Designing a nanobody against a clostridial cofactor biosynthesis protein

The target is a protein from Clostridia that contains a dinitrogenase iron-molybdenum cofactor biosynthesis domain. The sequence used here may cover only part of the full protein.

Target sequence: MKIAVATDGKTLTSRVAGEFTQCTHLLIVDMETMAFEAFEHDRVRDEEGLALAQLVVRHDCEALITGRIEGEPFELLAAEQITRYYGAGYTAAEALDLMEKLQLEIICDYEGSPDHLHGLSCEGACEGVEH

The binder is a nanobody, numbered sequentially along its chain, with three variable loops called CDR1, CDR2 and CDR3.

Starting sequence: EVQLVESGGGLVQAGGSLRLSCAASGRTFDDYYMGWFRQAPGKERTFVARINWNTGATYYADSVKGRFTISRDNAKNTVYLQMNSLKPEDTAIYYCAALRLSGDGGVYFYWGQGTQVTVSS

Predicted starting complex, target first:
């Protein structure tokens, strides 16, 4: 099982980025071994974070741990059934452990989403296909 | 330097139980994961379970969830694998592993020599 983590550094002790588009790195973690690859994020050329989200999809990640995520990256990951977990405030290793304990909040929506189910509970909606 | 010595393997009937131990020697393991992997005859080594030494957080392979329990004893620098409801497909060499998270971005593995578990019908 592979999990992506948007971070402000290149190691599992780095902090989870507060904003997906502002992360400096993406870590792709093998949850069995904790082995990982670190990818630098070119924030200037990838202002919206779409290339980074495509990298998550390409690596067949089951989930992404990040801070705030919006727009096309969110929509792409949701369409690919890649769960988004909110992990800002933790290191990557801490957030991964909390995710396994089901103690991270799932990011079901973002403000201003065009196809969002505004006014409906997000519980369960994050597991479905929406579009 | 980290050394890992497994014990507790053996022959057991299907449905039975075994408890594996892995004694670690060397320095403290506050920044390590400890784990168990297994290798069945003619197959690749596969993940069984791991525990975060510092926090106690656990993670299991789907094939062993509900049957196996990983635990640790910090005072003895020892990791345990309690294996219940054993099946013939659990037959393998079981390896203890220590996984050190490096500040340079690597994950370093230390392996024990392995202990044989054989489950017969």
């Amino acid at each position: 099982m592979k999990i992506a983590v948007a971070t402000d550094g290149k190691t599992l002790t780095s902090r989870v980025a507060g904003e997906f588009t502002q992360c400096t790195h993406l870590l792709i973690v093998d949850m069995e071994t904790m082995a990982f690859e670190a990818f630098e994020h070119d924030r200037v050329r990838d202002e919206e974070g779409l290339a980074l989200a495509q990298l998550v999809v390409r690596h067949d990640c089951e989930a992404l741990i990040t801070g705030r995520i919006e727009g096309e990256p969110f929509e792409l990951l949701a369409a690919e059934q890649i769960t988004r977990y909110y992990g800002a405030g933790y290191t990557a290793a801490e957030a991964l452990d909390l995710m396994e304990k089901l103690q991270l909040e799932i990011i079901c929506d973002y403000e201003g989403s065009p196809d969002h189910l505004h006014g409906l509970s997000c519980e369960g909606a994050c597991e479905g296909v929406e579009h | 330097e980290v050394q890992l010595v497994e014990s507790g393997g053996g022959l057991v009937q299907a449905g039975g139980s075994l408890r594996l131990s892995c004694a670690a020697s060397g320095r403290t393991f506050d920044d390590y994961y400890m784990g168990w992997f297994r290798q069945a005859p003619g197959k690749e080594r596969t993940f069984v379970a791991r525990i975060n030494w510092n926090t106690g957080a656990t993670y299991y392979a789907d094939s062993v969830k509900g049957r196996f329990t990983i635990s640790r004893d910090n005072a003895k620098n020892t990791v345990y694998l309690q294996m219940n409801s054993l099946k013939p497909e659990d037959t393998a060499i079981y390896y203890c592993a220590a996984l050190r998270l490096s500040g340079d971005g690597g994950v370093y593995f230390y392996w024990g020599q392995g202990t044989q578990v054989t489950v017969s019908s």

The site on the target spans a strand (Met34 to Phe36), two loops (Lys10 to Thr13 and Met31 to Thr33) and a helical face (Ala93, Asp97, Glu100 and Lys101). All structures and binding outcomes here are computed, and none is measured. Each design is built on and compared with the template, meaning the best sequence so far. Replacements are always in the nanobody.

The first design combines Ala57Ser in CDR2 with Asp104Glu in CDR3. Ala57 rests against target Asp97, while Asp104 grazes target Lys10 and Thr11. The pair is predicted to boost binding greatly and becomes the template. Ser57 only brushes target Asp97 and Lys101, and Glu104 target Lys10. Elsewhere, binder Arg50 gains a hydrogen bond to the backbone of target Glu32 and joins binder Phe47 against target Thr33, though some other packing is lost. The gain may come from this resettling, and neither replacement can be credited alone.

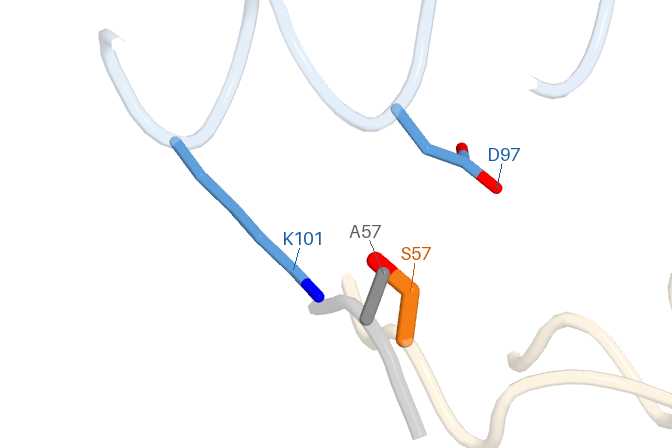
Ala57Ser near target Asp97 and Lys101, with the old side chain gray, the new one orange and target residues blue. The close-ups each come from a single predicted structure, whose polar contacts are dashed; only those that persist from model to model count as bonds in the text.

Leu101Phe and Gly106Phe put aromatic rings into CDR3. Leu101 lies against target Leu12 and Ala93 and makes backbone hydrogen bonds with target Leu12 and Thr13, while Gly106 bonds to the backbone of target Phe36. Predicted binding diminishes sharply, and no reliable pose emerges. Bulky rings may not fit where the two backbones come so close.

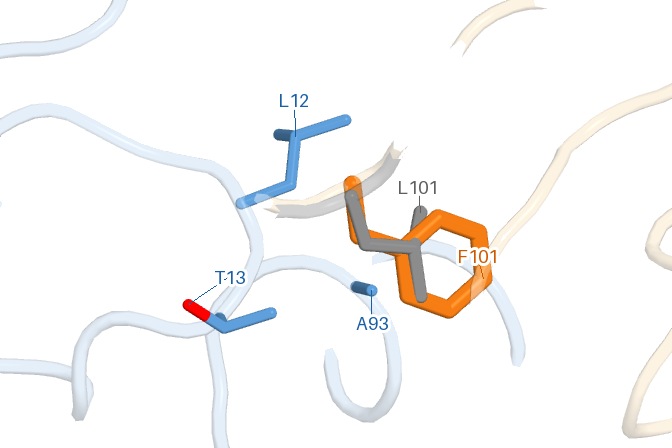
Leu101Phe beside target Leu12, Thr13 and Ala93.

Next come Tyr59Arg and Gly106Met. Tyr59, in CDR2, lies across target Glu32 and Glu100, and Gly106 has its backbone bond to target Phe36. This design is predicted to diminish binding severely, leaving its position on the target uncertain. Arginine might seem suited to two glutamates, but any benefit is apparently outweighed by losing the ring, the glycine or both.

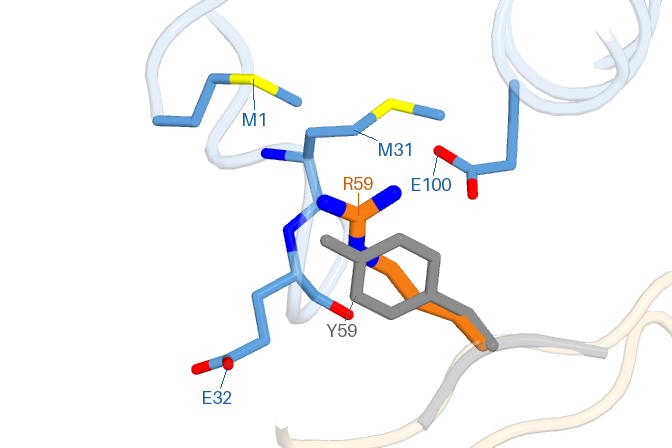
Tyr59Arg laid onto the template's pose, with target Met1, Met31, Glu32 and Glu100.

Ser102Asn, Gly105Arg, Gly106Glu and Tyr108Ile rework CDR3. Ser102 skims target Thr11 and Thr13, Gly105 skims target Phe36, and Gly106 bonds to that residue's backbone. Tyr108 lies on target Thr33 and hydrogen bonds to its backbone. Together they are predicted to diminish binding greatly, with no dependable pose. Glycine allows backbone shapes that other residues resist, so removing two could distort the loop, though the lost tyrosine may matter as much.

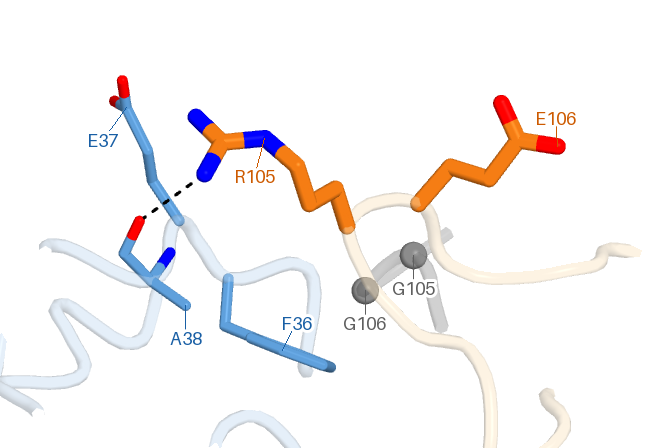
Gly105Arg and Gly106Glu next to target Phe36, Glu37 and Ala38.

Leu101Met is tried alone, at the leucine that touches target Leu12, Thr13 and Ala93. It is predicted to boost binding and is carried forward. Met101 keeps only the backbone bond to target Leu12. Binder Leu99 gains packing on target Met34, while binder Tyr33 and Asn52 lose hydrogen bonds to target Asp97. A flexible, unbranched side chain may help the loop settle, but the contacts do not readily explain the gain.

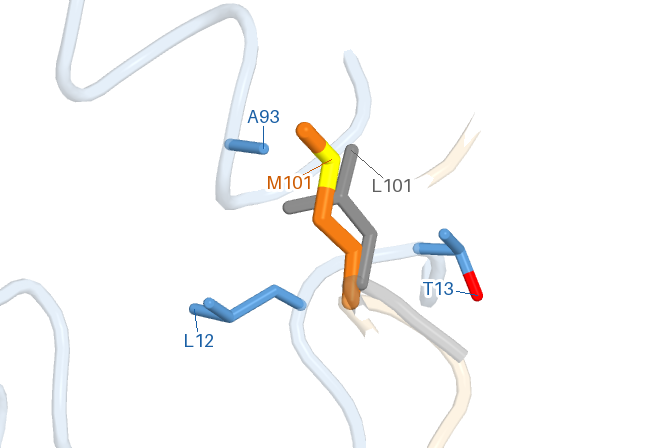
Leu101Met with target Leu12, Thr13 and Ala93.

Asn54Gly and Thr55Ser in CDR2 arrive with Val107Glu and Phe109Gly in CDR3. None of the four old residues holds a steady contact in the current template. The computed result is a boost in binding, so all four enter the template. Of the new residues only Ser55 reaches the target, brushing Asp97. However, binder Tyr33 now packs on target Leu12, and binder Ser57 hydrogen bonds to target Lys101. The benefit is probably indirect, through the way the loops sit.

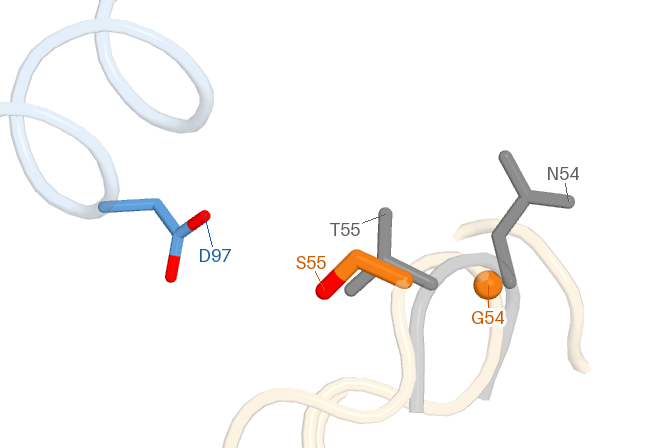
Thr55Ser and Asn54Gly near target Asp97.

The following design carries Tyr33Thr, Tyr59His, Ser102Lys and Tyr108Trp. Tyr33, in CDR1, covers target Leu12 and Met34, and Ser102 now rests on target Thr13. Tyr59 spans target Glu32 and Glu100, and Tyr108 holds target Thr33. The set is predicted to diminish binding heavily. The pose shifts, and although Trp108 keeps the tyrosine's contacts, the threonine barely reaches target Met34, His59 retains only target Glu32, and Lys102 finds no steady partner. The smaller residues at 33 and 59 plausibly cover too little surface.

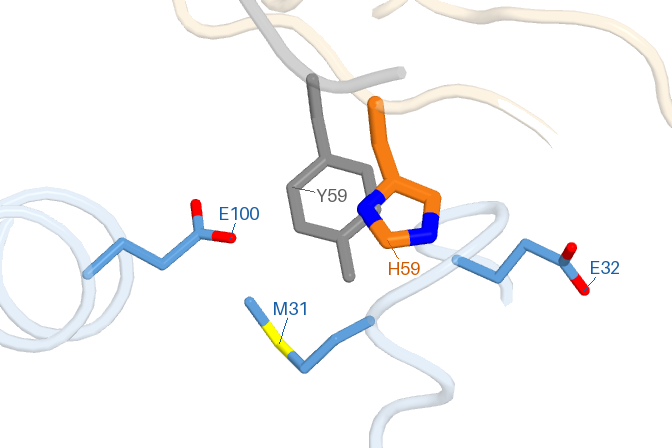
Tyr59His with target Met31, Glu32 and Glu100.

Tyr33Asp, Ser55Ala, Tyr59Lys and Tyr108Ala change the same three tyrosines, plus the serine that grazes target Asp97. Modelled binding diminishes steeply, and the nanobody has no convincing placement. Three rings' worth of packing disappears at once, and a charged aspartate is probably a poor partner for hydrophobic target Leu12 and Met34.

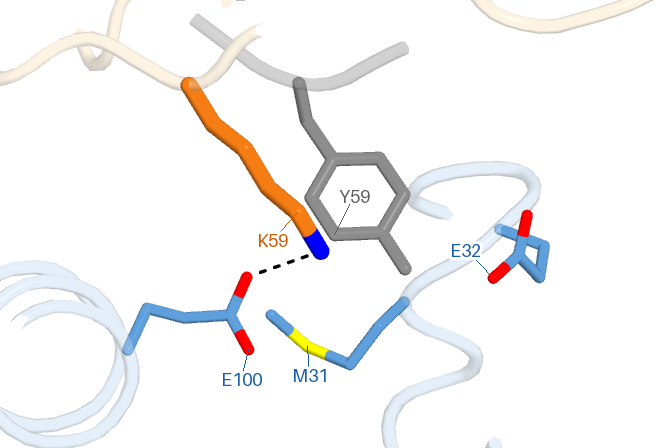
Tyr59Lys with target Met31, Glu32 and Glu100.

Gly105Val alters a single CDR3 residue that lightly touches target Phe36. It is predicted to diminish binding. Val105 packs on target Glu37, binder Leu99 and Met101 meet target Phe36, and binder Glu104 bonds to the backbone of target Ala38. Meanwhile, the nanobody loses its hydrogen bonds to target Leu12 and Lys101 and its Leu99 packing on target Met34. A side chain here seems to draw the loop along the strand, away from better contacts.

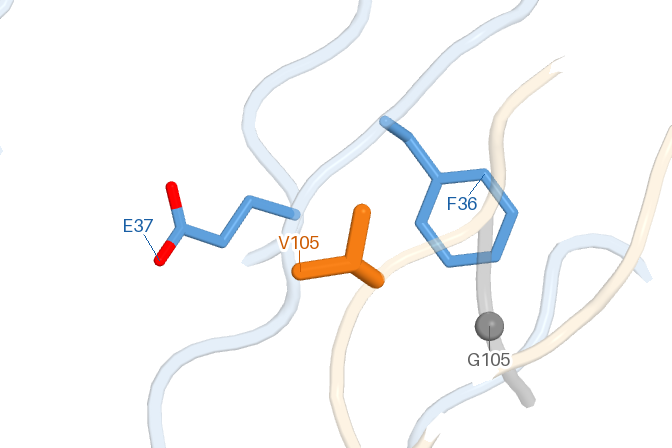
Gly105Val beside target Phe36 and Glu37.

Tyr59Phe, Met101Gly, Glu104Lys and Gly106Pro come together. In the template, Tyr59 touches target Glu32 and Glu100, Met101 and Gly106 bond to the target backbone, and Glu104 forms a salt bridge with target Lys10. The prediction is for greatly diminished binding. Phe59 moves to target Met1 and Met31, Gly101 and Pro106 make only glancing contacts, and Lys104 has no steady partner. Proline lacks a backbone NH to donate, and the new lysine may be repelled by target Lys10.

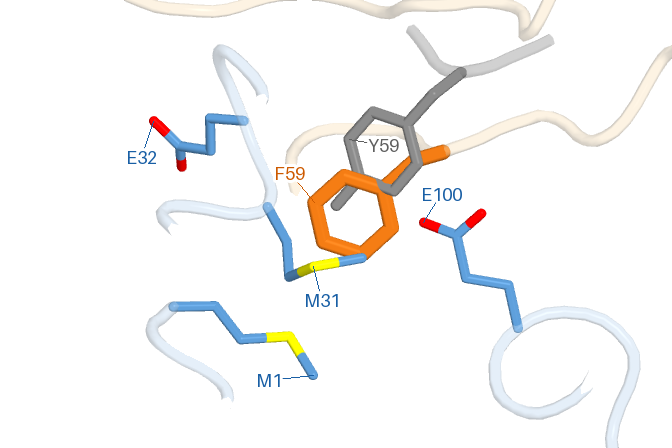
Tyr59Phe among target Met1, Met31, Glu32 and Glu100.

Another design joins Tyr33Phe, Leu99Gly, Ser102Ile and Tyr108Asp. Tyr33 and Leu99 both press on target Met34, Ser102 on target Thr13, and Tyr108 on target Thr33. These replacements are predicted to diminish binding drastically, and no trustworthy pose remains. Phenylalanine preserves the ring at 33, so the stripped packing at 99 and 108 is the likelier cause, though nothing isolates it.

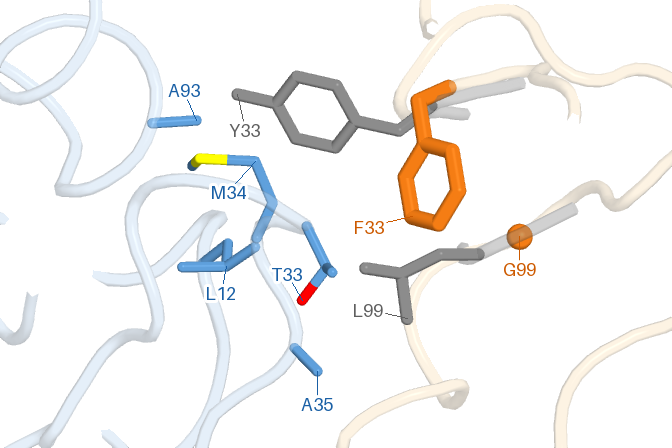
Tyr33Phe and Leu99Gly laid onto the template's pose, near target Leu12, Thr33, Met34, Ala35 and Ala93.

Trp53Val changes a CDR2 residue with no steady contact, and Gly103Ser a CDR3 residue that skims target Thr11 and Phe36. Predicted binding stays about level, and the template is kept. Val53 remains off the target and Ser103 makes the same light contacts, although binder Ser57 loses its bond to target Lys101 and binder Ser102 its packing on target Thr13. Both replaced positions appear peripheral.

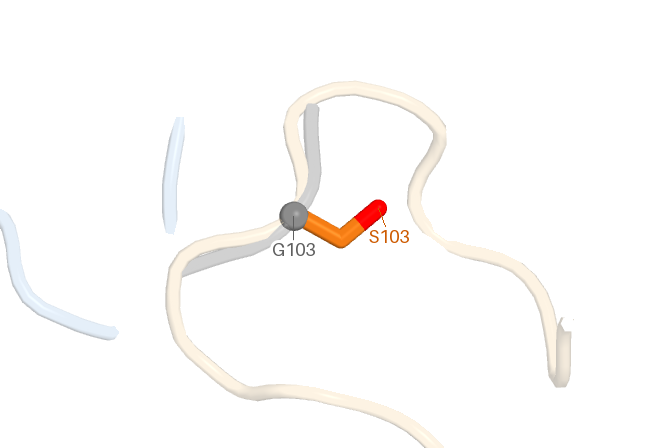
Gly103Ser, with no target residue close enough to be drawn.

Met34Val concerns the nanobody's own Met34, a CDR1 residue with no lasting target contact. It is predicted to leave binding essentially unchanged and is not adopted. Valine makes no contact either, which fits a position that usually faces the nanobody's core.

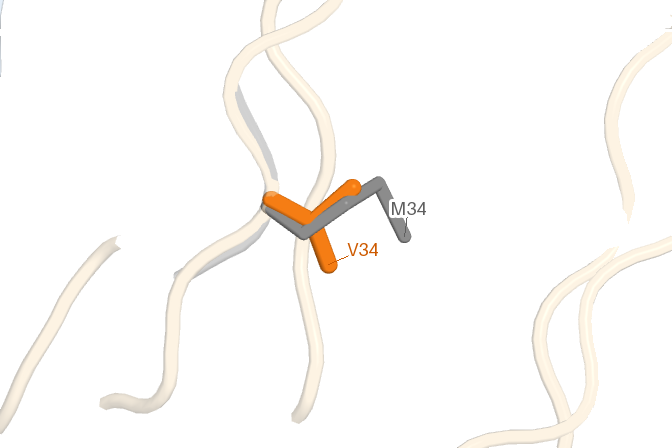
Met34Val in the nanobody, with no target residue near enough to be drawn.

Tyr33His, Tyr59Val, Met101Leu and Gly106Met span all three loops. The old residues touch target Leu12 and Met34 (Tyr33), Glu32 and Glu100 (Tyr59), Leu12 (Met101) and Phe36 (Gly106). Binding is expected to diminish greatly, and the pose cannot be established. Leucine at 101 supported a pose in earlier templates, so suspicion falls mostly on the lost tyrosines and glycine.

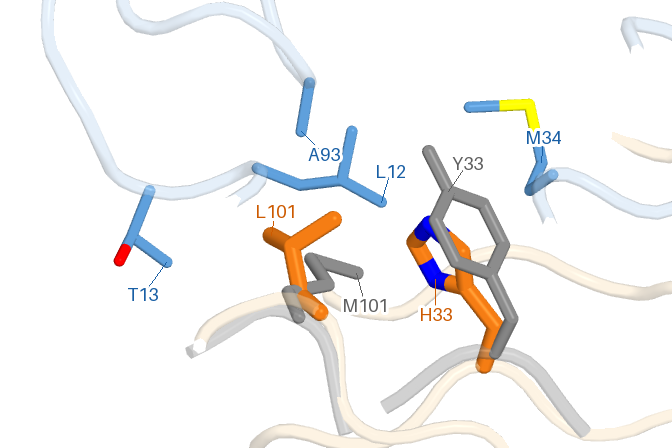
Met101Leu and Tyr33His laid onto the template's pose, with target Leu12, Thr13, Met34 and Ala93.

Tyr108Gly removes just the side chain that packs on target Thr33, from a residue that also bonds to its backbone. On its own, it is predicted to diminish binding sharply. Gly108 holds no steady contact, and the loss spreads: binder Phe47 leaves target Thr33, binder Tyr33 leaves target Leu12, and binder Arg50 loses its bond to target Glu32. The ring appears to brace much of the interface.

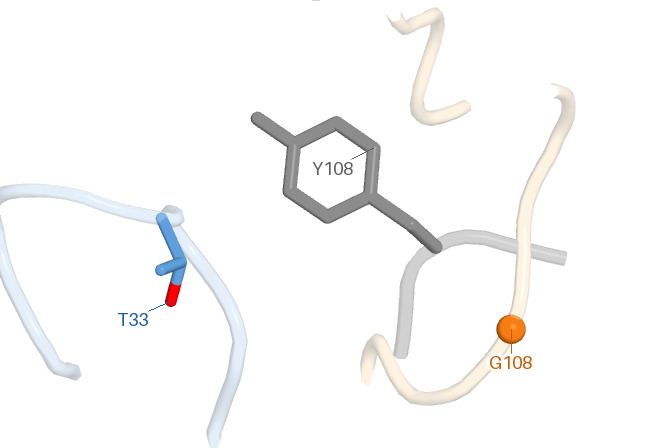
Tyr108Gly beside target Thr33.

Ser55Trp and Tyr59Glu both fall in CDR2, where Ser55 brushes target Asp97 and Tyr59 covers target Glu32 and Glu100. The pair is predicted to diminish binding. Trp55 gains packing on target Ala93, Glu94 and Asp97, but Glu59 only grazes target Met31 and Glu32, and binder Ser57 loses its bond to target Lys101. Putting a negative charge beside target glutamates may cost more than the tryptophan adds.

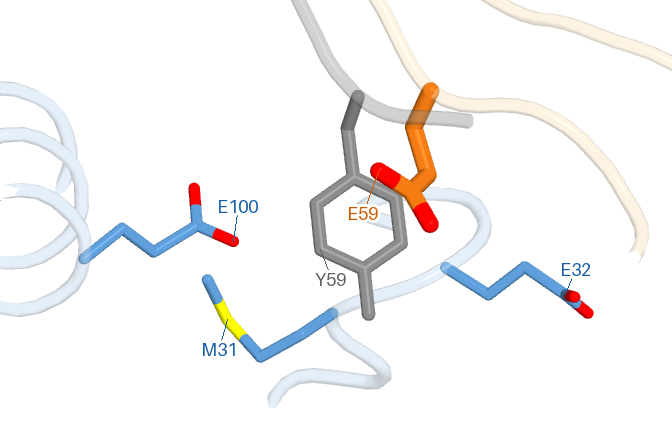
Tyr59Glu near target Met31, Glu32 and Glu100.

Leu99Ile and Glu104Gln are conservative replacements in CDR3. Leu99 packs on target Met34, while Glu104 lies against target Lys10 and Thr11 and pairs with the lysine's charge. A large drop in binding is predicted. Ile99 barely reaches target Met34 and Ala35, Gln104 touches target Lys10 without a salt bridge, and binder Tyr33 slips off target Leu12. Altered branching, lost charge or both could be responsible.

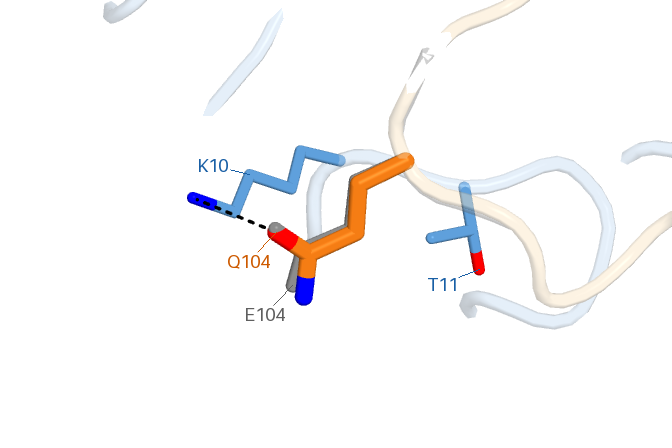
Glu104Gln with target Lys10 and Thr11.

The best design overall is the template carrying Asn54Gly, Thr55Ser, Ala57Ser, Leu101Met, Asp104Glu, Val107Glu and Phe109Gly. It has a confidently modelled interface and is predicted to bind far better than the start.

Final sequence: EVQLVESGGGLVQAGGSLRLSCAASGRTFDDYYMGWFRQAPGKERTFVARINWGSGSTYYADSVKGRFTISRDNAKNTVYLQMNSLKPEDTAIYYCAALRMSGEGGEYGYWGQGTQVTVSS

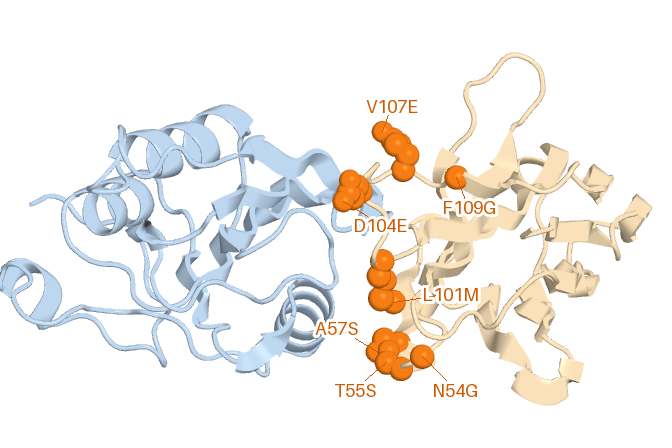
The final complex, with the target pale blue, the nanobody pale orange and side chains that differ from the start as orange spheres.

Against this target, the predictions favor a binder that surrounds target Thr33 and Met34 with packing and hydrogen bonds to the nearby backbone. The clearest single requirement is a large side chain at binder position 108, where tyrosine works alongside Arg50 and the framework's Phe37 and Phe47. Binder Tyr33, Leu99 and Met101 cover hydrophobic target Leu12 and Met34. At the edges, the predictions favor Glu104 opposite target Lys10, Ser57 between target Asp97 and Lys101, and Tyr59 across target Glu32 and Glu100.

They also favor glycine at binder positions 105 and 106, where CDR3 meets the target strand. Every design that replaces Gly106, Tyr33 or Tyr59 has diminished predicted binding, though none changes those residues alone. The changes to avoid are adding bulk at those glycines, shrinking the interface tyrosines, placing a charge at 59 and removing the charge at 104. Binder positions 34, 53 and 103 appear tolerant of the replacements tried.